Designing a Minibinder for Bacterial Peptide Deformylase

The target was bacterial peptide deformylase, with this sequence: MTLLEIKKYGCPVLRRKAAPVTAFDEDLRTLVEDMFETMYEAEGVGLAGPQVGVLRRVIVLDLGAHDPNFQPIALINPEVVSVEGEIEGEEGCLSFPGLTGDVKRPSKARVCGFDVEGKPVEIETSEMGARAALHEIDHLDGVLFIDRVSALKRHLMRGALRKLQKEGEKQSQAKKVAEPKPVNSKP

The starting design was this 92-residue minibinder: MIELSEEDSEKEIARKLRIYFRDFYRRKFSEPVIIGFYAKRLLFGLYKQQRDLELVREYIRELENASSPEEFEAALNRIRRELNEALRRAAQ

In silico complex, binder last:
């Protein structure tokens, strides 16, 4: 069991598109386990592969702090099947510590993908669940929640964003010796 | 096997539960660990609401005694119902 480093805004990996998972193996299971552990330690409700330096299409979600009936879920190669409605709400992100902003999202989403064993799964989720799922899927395409706040709000955040970007760039440089890799383990 | 102490901080209890149930469920049922994370979340949630380690230990014993994924899930459902009741009482 390993706590993974959460990449902060400014780290280039957050802007790259993640590649599909093609092997449903023990390395994938280990990654998903480590992502859940990392998410829980940071007290988050969602986490995506790029946020831990892994450019694979893997997300994990657990909104149990808000709904005790929400079961934790891992989605591999997730895709949005359909969306409906619209709701504005506050979003934060583990890659943007101390920063939040209002984002408009669909109020309901159907998302398909695979579990860690490669079995097809489909979920339908609404409100905070839809927000969280769509937020994490955005990460797989290098899209960050600050891209979806209003231009005025993003302008007002620019000082905080620049500070975070500087810290994330330092983090990226400190990790050069152990570069993030695809989900497959070393030979 | 898990050792919870009245002297443990909330963070330590959460960590012990997380580690225990991740390893326990994988070893016992050869299934993905996600159900173990659910068990930890429910037990820790219940602990936070009731501050009763003996109750948590009783539920852990039920989970340990489950002989199938179905029995394990049934025990989780009992924990979930008790947590929901505790949350409902706290909201009143």
């Amino acid at each position: 069991m390993t706590l993974l480093e959460i990449k902060k805004y400014g780290c280039p990996v957050l802007r790259r598109k993640a590649a599909p998972v093609t092997a449903f193996d023990e390395d994938l299971r280990t990654l998903v386990e480590d992502m859940f552990e990392t998410m829980y330690e940071a007290e988050g409700v969602g986490l995506a592969g790029p946020q831990v330096g892994v450019l694979r299409r893997v997300i994990v979600l657990d909104l149990g702090a808000h709904d005790p009936n929400f079961q934790p879920i891992a989605l591999i190669n997730p895709e949005v099947v359909s969306v409906e409605g619209e709701i504005e709400g506050e979003e934060g992100c583990l890659s943007f510590p101390g920063l939040t902003g209002d984002v408009k999202r669909p109020s309901k989403a159907r998302v398909c993908g695979f579990d860690v064993e490669g079995k097809p799964v489909e979920i339908e989720t609404s409100e905070m669940g839809a927000r969280a799922a769509l937020h994490e899927i955005d990460h797989l395409d290098g899209v960050l929640f600050i891209d979806r706040v209003s231009a005025l709000k993003r302008h007002l955040m620019r000082g905080a964003l620049r500070k975070l970007q500087k810290e994330g760039e330092k983090q990226s440089q400190a990790k050069k010796v152990a570069e993030p890799k695809p989900v497959n383990s070393k030979p | 096997m898990i050792e919870l102490s009245e002297e443990d901080s909330e963070k330590e209890i959460a960590r012990k539960l997380r580690i225990y149930f991740r390893d326990f469920y994988r070893r016992k049922f050869s299934e993905p660990v996600i159900i173990g994370f659910y068990a930890k979340r429910l037990l820790f949630g219940l602990y936070k609401q009731q501050r009763d380690l003996e109750l948590v230990r009783e539920y852990i014993r039920e989970l340990e005694n489950a002989s199938s994924p179905e029995e394990f899930e049934a025990a989780l459902n009992r924990i979930r119902r008790e947590l929901n009741e505790a949350l409902r009482r706290a909201a009143q």

All structures and binding effects described here were predicted by computation, not measured.

Trial 1. The R22->E + R26->L + F37->P substitutions in the binder were predicted to reduce affinity for the target, and the starting design was kept. In that design, R22 and R26 of the binder's first helix had touched target M1 and formed a salt bridge with target E33, respectively. F37, in the second helix, had rested against target F36 and Y40. The variant could not be placed reliably on the target, so its contacts were unknown. Leucine cannot form a salt bridge, glutamate brings negative charge toward an acidic surface, and proline both removes the aromatic ring and tends to break a helix. Any of these could have contributed.

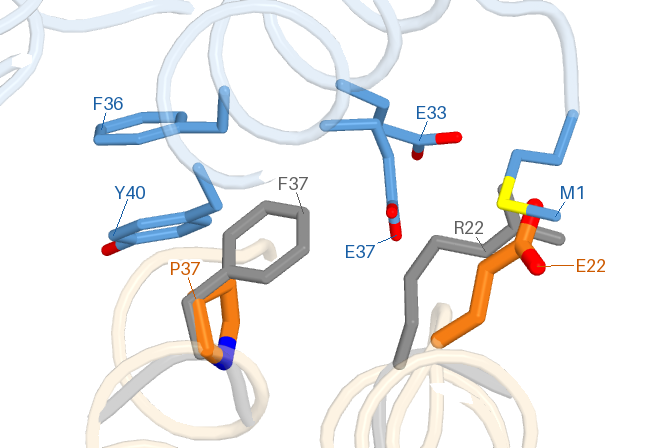
Binder changes F37->P and R22->E, laid onto the earlier design's pose near target M1, E33, F36, E37 and Y40, with old side chains in gray, new ones in orange and target residues in blue. The close-ups each come from a single predicted structure, whose polar contacts are dashed; some don't hold up in repeat predictions, and the text doesn't count them.

Trial 2. With I19->V + R26->H + L87->M in place, predicted binding stayed about level, and the changes were not carried forward. Binder I19 had made no lasting contact, R26 had paired with target E33, and L87, in the fourth helix, had lain against target P68. Valine and methionine preserve hydrophobic character, whereas histidine is shorter than arginine and usually uncharged. The level result hinted that the R26 salt bridge was not essential at this stage, although no dependable model of the complex was available to check this.

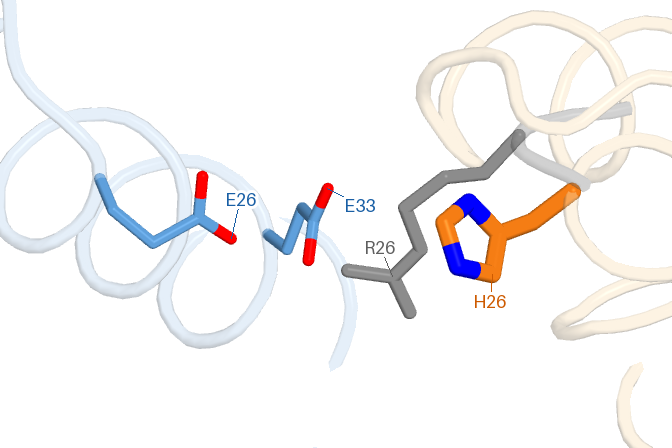
Binder change R26->H, shown with target E26 and E33.

Trial 3. When R22->I was introduced, the predicted verdict for binding was impairment. Binder R22 had touched target M1, a contact that a hydrophobic residue might seem able to keep, but the variant's position on the target was uncertain. Because this change came alone, it showed that arginine was preferred to isoleucine here. A long, positive side chain probably suited the nearby target E33 and E37 better than a short, branched one.

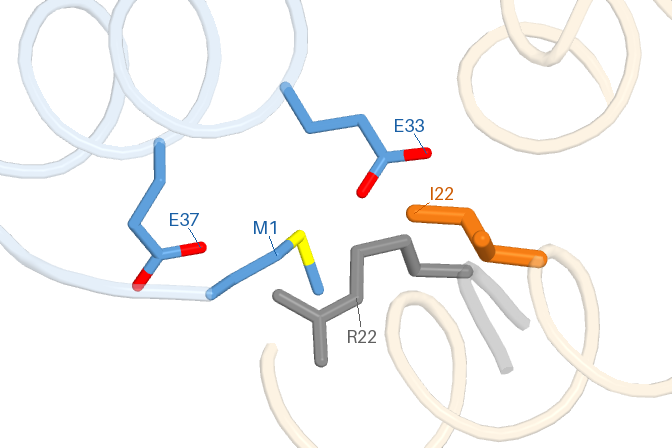
Binder change R22->I, shown with target M1, E33 and E37.

Trial 4. I34->E, applied to the starting design, yielded a binder predicted to be roughly equivalent to it, and the change was not kept. Binder I34, early in the second helix, had nestled against target F36, P72 and I73. Putting a charge on such a hydrophobic patch would ordinarily be costly. With no trustworthy arrangement of the variant on the target, the contacts could not explain why it was tolerated.

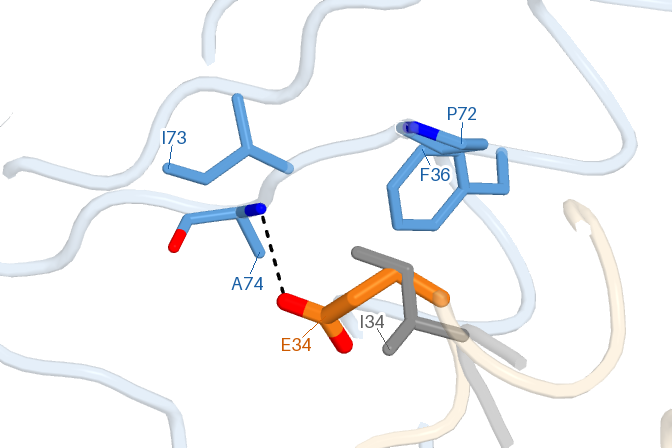
Binder change I34->E, shown with target F36, P72, I73 and A74.

Trial 5. For R18->E + I34->L + L83->A, the prediction was a regression from the best design so far. Binder R18, in the first helix, had formed salt bridges with target E37 and E41. I34 had occupied the patch around target F36, and L83 had only grazed target P68. No clear binding geometry emerged for the variant. Reversing the charge at position 18 was the most plausible cause, since it would turn attraction into repulsion, but the other two changes could not be excluded.

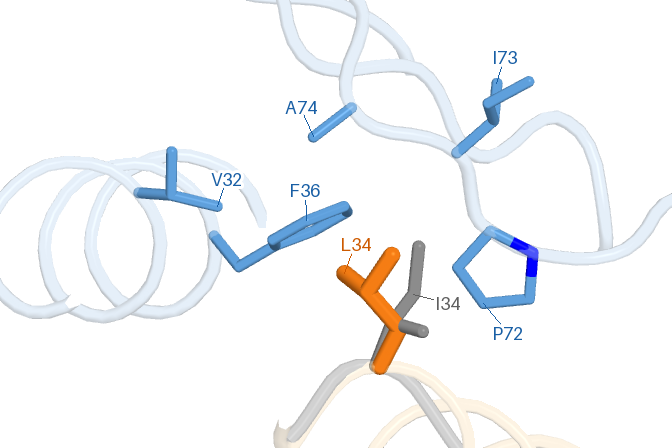
Binder change I34->L, shown with target V32, F36, P72, I73 and A74.

Trial 6. The R26->L + I34->M + R41->H substitutions were predicted to lower affinity. Binder R41, in the second helix, had reached into a target loop, forming a salt bridge with D62, touching G64 and donating hydrogen bonds to the backbone of P68 and F70. Histidine has neither the reach nor the dependable charge for that role. Leucine at binder position 26 also ruled out the salt bridge to target E33, while methionine at 34 remained hydrophobic. The modelled complex was too uncertain to separate these effects.

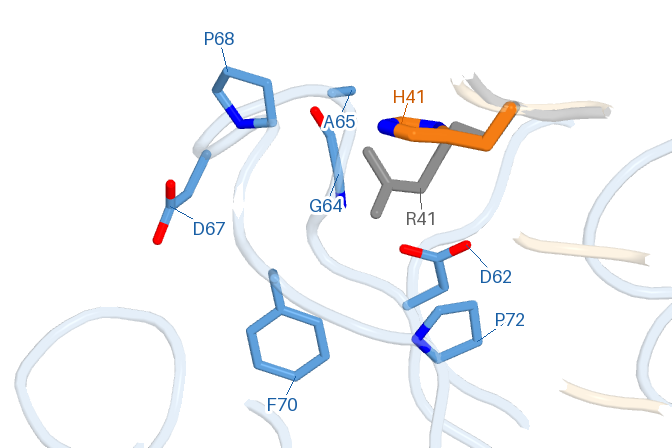
Binder change R41->H, laid onto the earlier design's pose near target D62, G64, A65, D67, P68, F70 and P72.

Trial 7. With F37->Y + G45->S in place, predicted binding rose sharply, and this variant became the best design so far. Binder Y37 kept the contacts that phenylalanine had made with target F36 and Y40, added contacts with target E37 and P72, and formed a hydrogen bond to that same E37. Tyrosine appeared well suited to a site where a hydrophobic surface borders an acid. Binder S45 only brushed target G64, although replacing glycine may have steadied the second helix, so the credit could not be divided. Elsewhere, binder K11 gained a salt bridge with target E43, and binder R22 came against target E37. Binder R41 lost its backbone hydrogen bonds and its close packing with target D62, but kept the salt bridge.

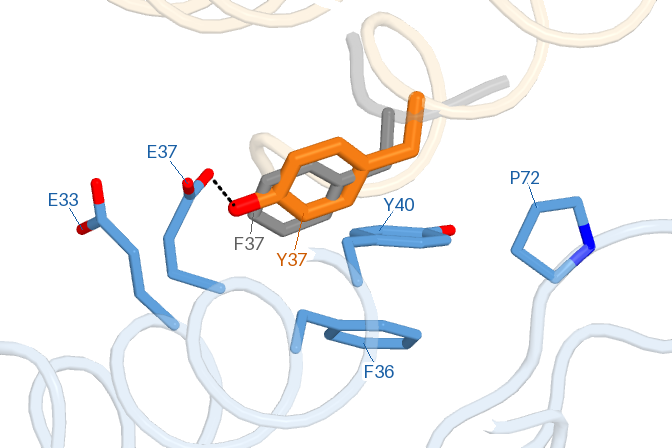
Binder change F37->Y, shown with target E33, F36, E37, Y40 and P72.

Trial 8. When E31->D + Y38->E + R41->Y was introduced, the predicted verdict was severe impairment. E31, in a binder loop, had held no consistent contact. Binder Y38 had lain against target Q71 and P72, and R41 had paired with target D62. The variant found no convincing placement. It probably suffered from losing both an aromatic surface and a salt bridge along the same target loop, while adding negative charge near an acidic region.

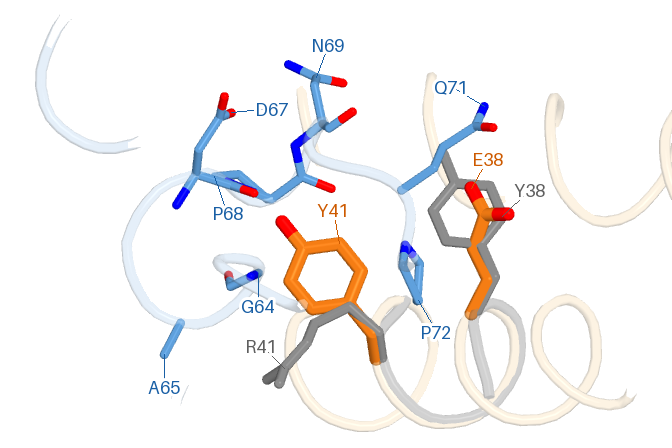
Binder changes R41->Y and Y38->E, laid onto the earlier design's pose near target G64, A65, D67, P68, N69, Q71 and P72.

Trial 9. K40->Y, applied to the best design so far, yielded a binder predicted to be far tighter, and the change was carried forward. The lysine, in the binder's second helix, had made no persistent contact with the target. The new tyrosine settled against the target's own Y40. Binder Y38 also gained a hydrogen bond to the backbone of target P68, and binder R41 gained contact with target A65. The gain belonged to this single change, most likely because the new ring covered more of the target's tyrosine and helped seat the rest of the helix.

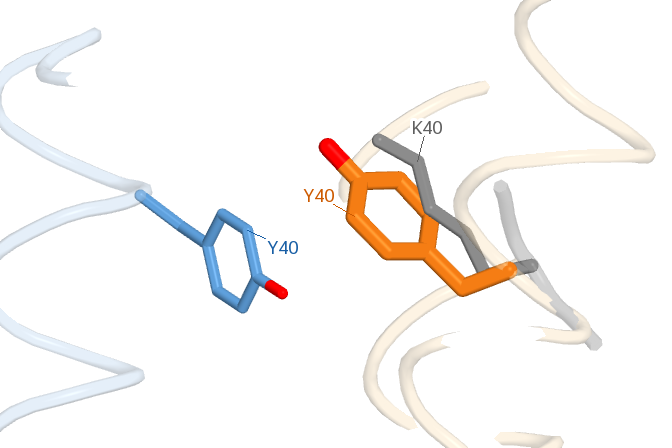
Binder change K40->Y, shown with target Y40.

Trial 10. For Y38->A + S45->V + L83->M, the computed result was a step down from the best design so far. Binder A38 still touched target P72, but lacked the tyrosine's contact with target Q71 and its hydrogen bond to the P68 backbone. Binder V45 skimmed target G64 and A65 as serine had, and M83 touched target P68 as leucine had. Binder R80 exchanged its hydrogen bond to target N69 for one to the P68 backbone. Binder Y37 lost target P72 and L87 lost target P68, while R41 gained contact with target Y40. Of the changed positions, only 38 gave up contacts, making it the likeliest cause.

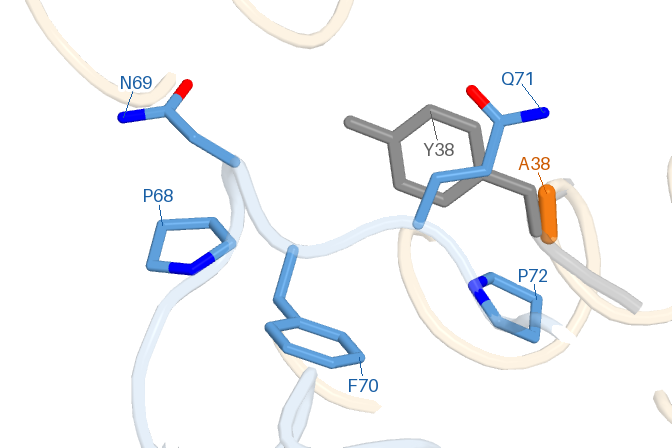
Binder change Y38->A, shown with target P68, N69, F70, Q71 and P72.

Trial 11. The R18->P + Y37->W + R80->M substitutions were predicted to reduce affinity greatly. Binder R18 had bridged target E37 and E41 and touched target Y40. Binder Y37 had fitted among target F36, E37, Y40 and P72, and R80, in the fourth helix, had touched target P68 and hydrogen-bonded to N69. How the variant would sit was unresolved. Proline removes the charge and may distort the first helix, tryptophan is bulkier and lacks the hydroxyl, and methionine cannot donate a side-chain hydrogen bond. Three contact sites were thus disturbed at once, and none could be singled out.

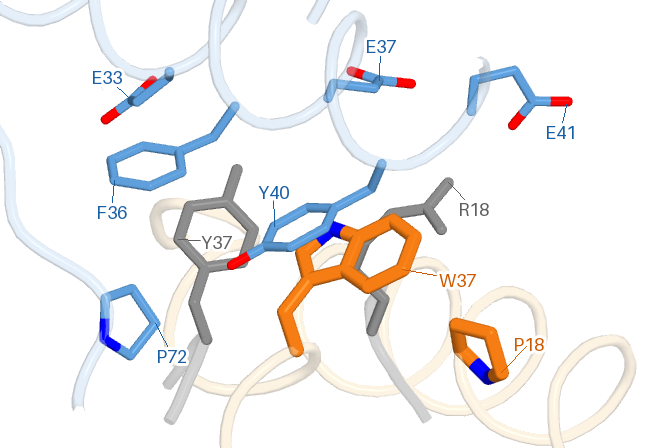
Binder changes Y37->W and R18->P, shown with target E33, F36, E37, Y40, E41 and P72.

Trial 12. With R27->E + S45->G + R80->A in place, predicted binding fell steeply. Binder position 27 stayed clear of the target before and after, and G45 lost the serine's faint contact with target G64 and A65. Binder A80 kept none of the arginine's interactions with target P68 and N69. Farther away, binder R15 lost a salt bridge with target E41 and binder Y37 lost packing against target E37, although binder E31 no longer sat close to the like charge of target E117. The loss of R80 was the clearest structural explanation, but a more flexible helix and a more negative binder may also have mattered.

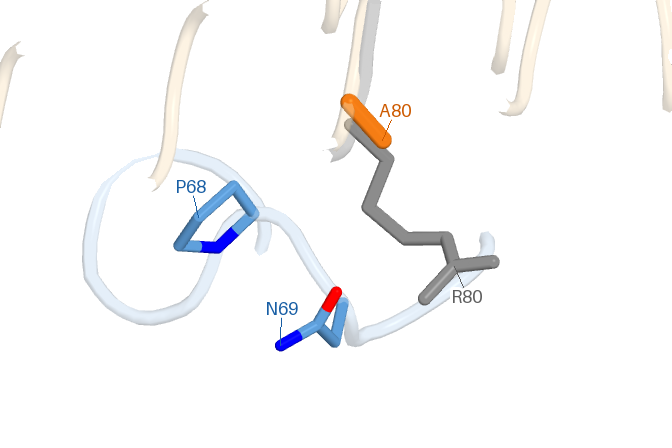
Binder change R80->A, shown with target P68 and N69.

Trial 13. When Y37->L + Y38->A was introduced, the prediction was a large impairment of binding. Binder L37 kept the hydrophobic contacts with target F36, Y40 and P72, but neither touched target E37 nor hydrogen-bonded to it. Binder A38 scarcely reached target Q71 and P72 and made no bond to the P68 backbone. Binder R80 also lost target N69 and binder R41 lost target A65, and new contacts from R41 to target P72 and from binder L42 to target Q71 did not compensate. The drop exceeded that of trial 10, which shared Y38->A, suggesting that hydrophobicity alone was insufficient at position 37.

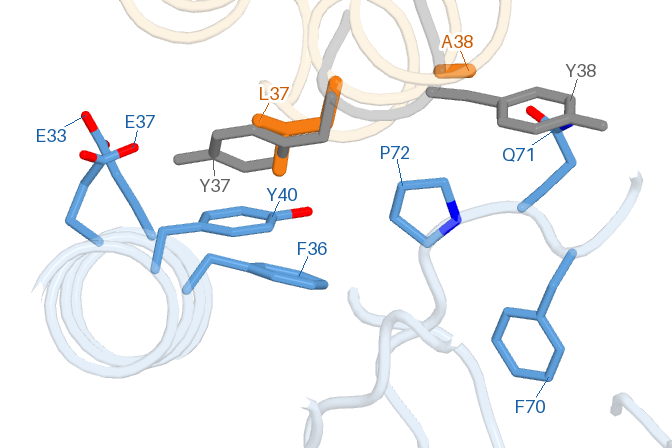
Binder changes Y37->L and Y38->A, shown with target E33, F36, E37, Y40, F70, Q71 and P72.

Trial 14. R41->E, applied to the best design so far, yielded a binder predicted to be looser. The glutamate still touched target D62 and G64 and formed a hydrogen bond with the backbone of target A65. However, the salt bridge with D62 gave way to two negative charges lying close together. This isolated change suggested that complementary charge mattered more here than simply filling the space, which also fitted the trials containing histidine and tyrosine at this position.

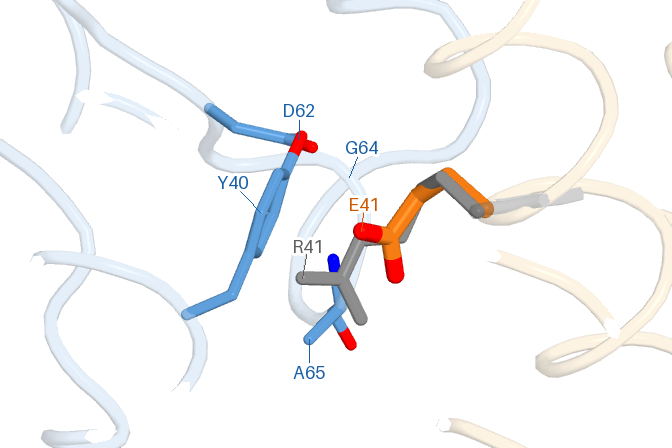
Binder change R41->E, shown with target Y40, D62, G64 and A65.

Trial 15. For Y38->R + R57->E, the prediction was a regression from the best design so far. Position 57, in the binder's third helix, did not engage the target with either residue. Binder R38 touched target P72 and hydrogen-bonded to its backbone, but gave up target Q71 and the bond to P68. As in trial 13, binder R80 lost target N69, and binder R41 shifted from target A65 to P72. The ring of Y38 may therefore have helped hold this target loop against its other partners, although an indirect effect of R57->E remained possible.

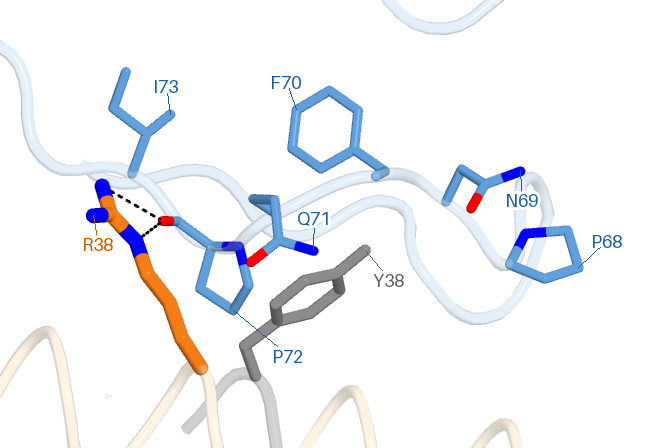
Binder change Y38->R, shown with target P68, N69, F70, Q71, P72 and I73.

Trial 16. The R18->E + P32->H substitutions were predicted to weaken affinity drastically. Binder R18 had paired with target E37 and E41, and P32, in the loop before the second helix, had rested against target E117. The variant could not be positioned with any certainty. As in trial 5, glutamate at position 18 would be expected to repel both target acids. Losing the proline may also have loosened the binder's loop, and position 18 was never changed alone.

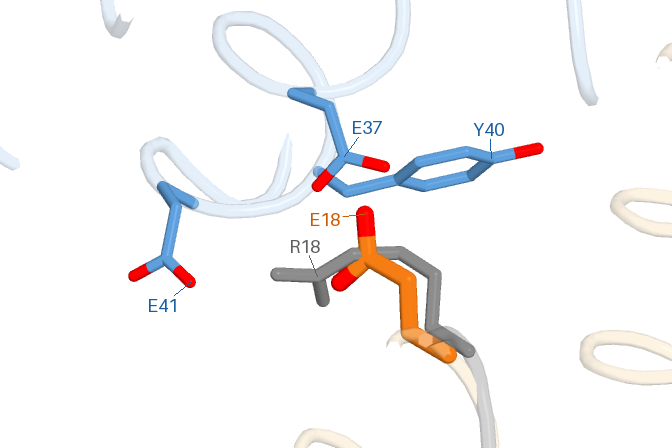
Binder change R18->E, laid onto the earlier design's pose near target E37, Y40 and E41.

Trial 17. With I34->E + N84->I + L87->R in place, predicted binding rose, and all three changes were kept. Binder E34 retained the contacts with target F36, P72 and I73 and added a hydrogen bond to the backbone of target A74. Its methylene groups apparently covered the patch while its carboxylate found a polar partner, which might also explain the tolerance seen in trial 4. In the binder's fourth helix, I84 gave up a hydrogen bond to target N69 but stayed against target P68, a good match for a hydrophobic side chain. Binder R87 traded contact with P68 for a hydrogen bond to the backbone of target A65. No change could be credited alone, especially as I34->E by itself had been about neutral in the starting design.

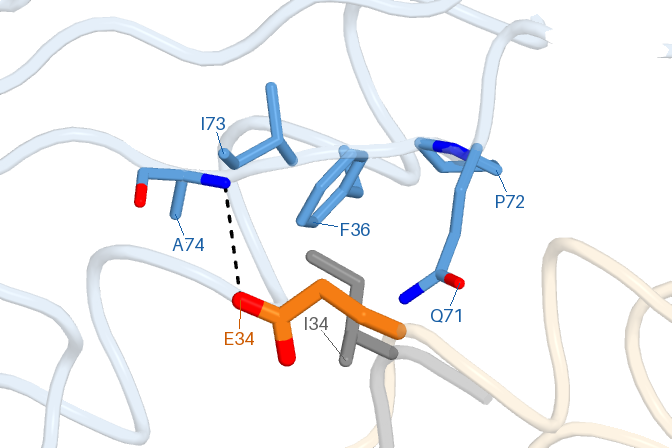
Binder change I34->E, shown with target F36, Q71, P72, I73 and A74.

The design from trial 17 was the best overall. It carried I34->E + F37->Y + K40->Y + G45->S + N84->I + L87->R, had a confidently modelled interface, and was predicted to bind far better than the starting design.

Its sequence was: MIELSEEDSEKEIARKLRIYFRDFYRRKFSEPVEIGYYAYRLLFSLYKQQRDLELVREYIRELENASSPEEFEAALNRIRRELIEARRRAAQ

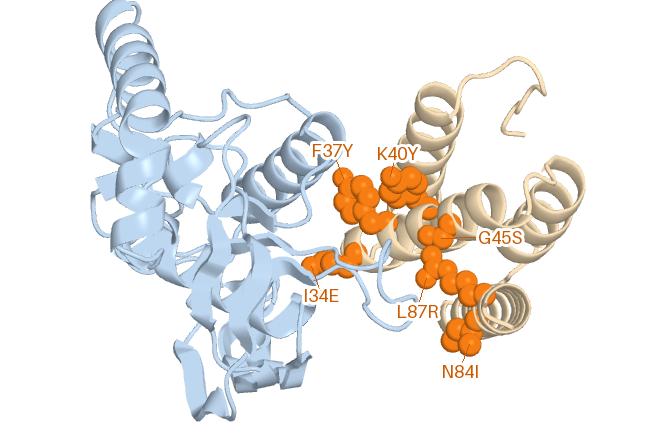
The whole final complex, with the target in pale blue, the binder in pale orange and the side chains that differ from the start as orange spheres.

The predictions favored a binder whose second helix presented tyrosines to the target. Binder Y37 joined hydrophobic contact around target F36 with a hydrogen bond to target E37, Y38 lay along target P68, Q71 and P72, and Y40 met the target's Y40. The last of these was the only predicted gain traced to a single change. Binder position 34 accepted glutamate, which could cover the hydrophobic patch and reach the backbone of target A74.

Around this core, the predictions favored positive side chains facing the target's acids. Binder K11, R15, R18, R22 and R26 lined up with target E43, E41, E37 and E33, and binder R41 paired with target D62. Single changes supported arginine at 22 and 41 directly, while the case for 18 rested on combined changes. On the fourth helix, the favored arrangement placed hydrophobic L83 and I84 against target P68, with R80 and R87 hydrogen-bonding to target N69 and the A65 backbone. The predictions argued against acids at binder positions 18 and 41, isoleucine at 22, nonaromatic residues at 37 and 38, the loss of R80, and prolines within the contacting helices, with the caution that many of these were tested only alongside other changes.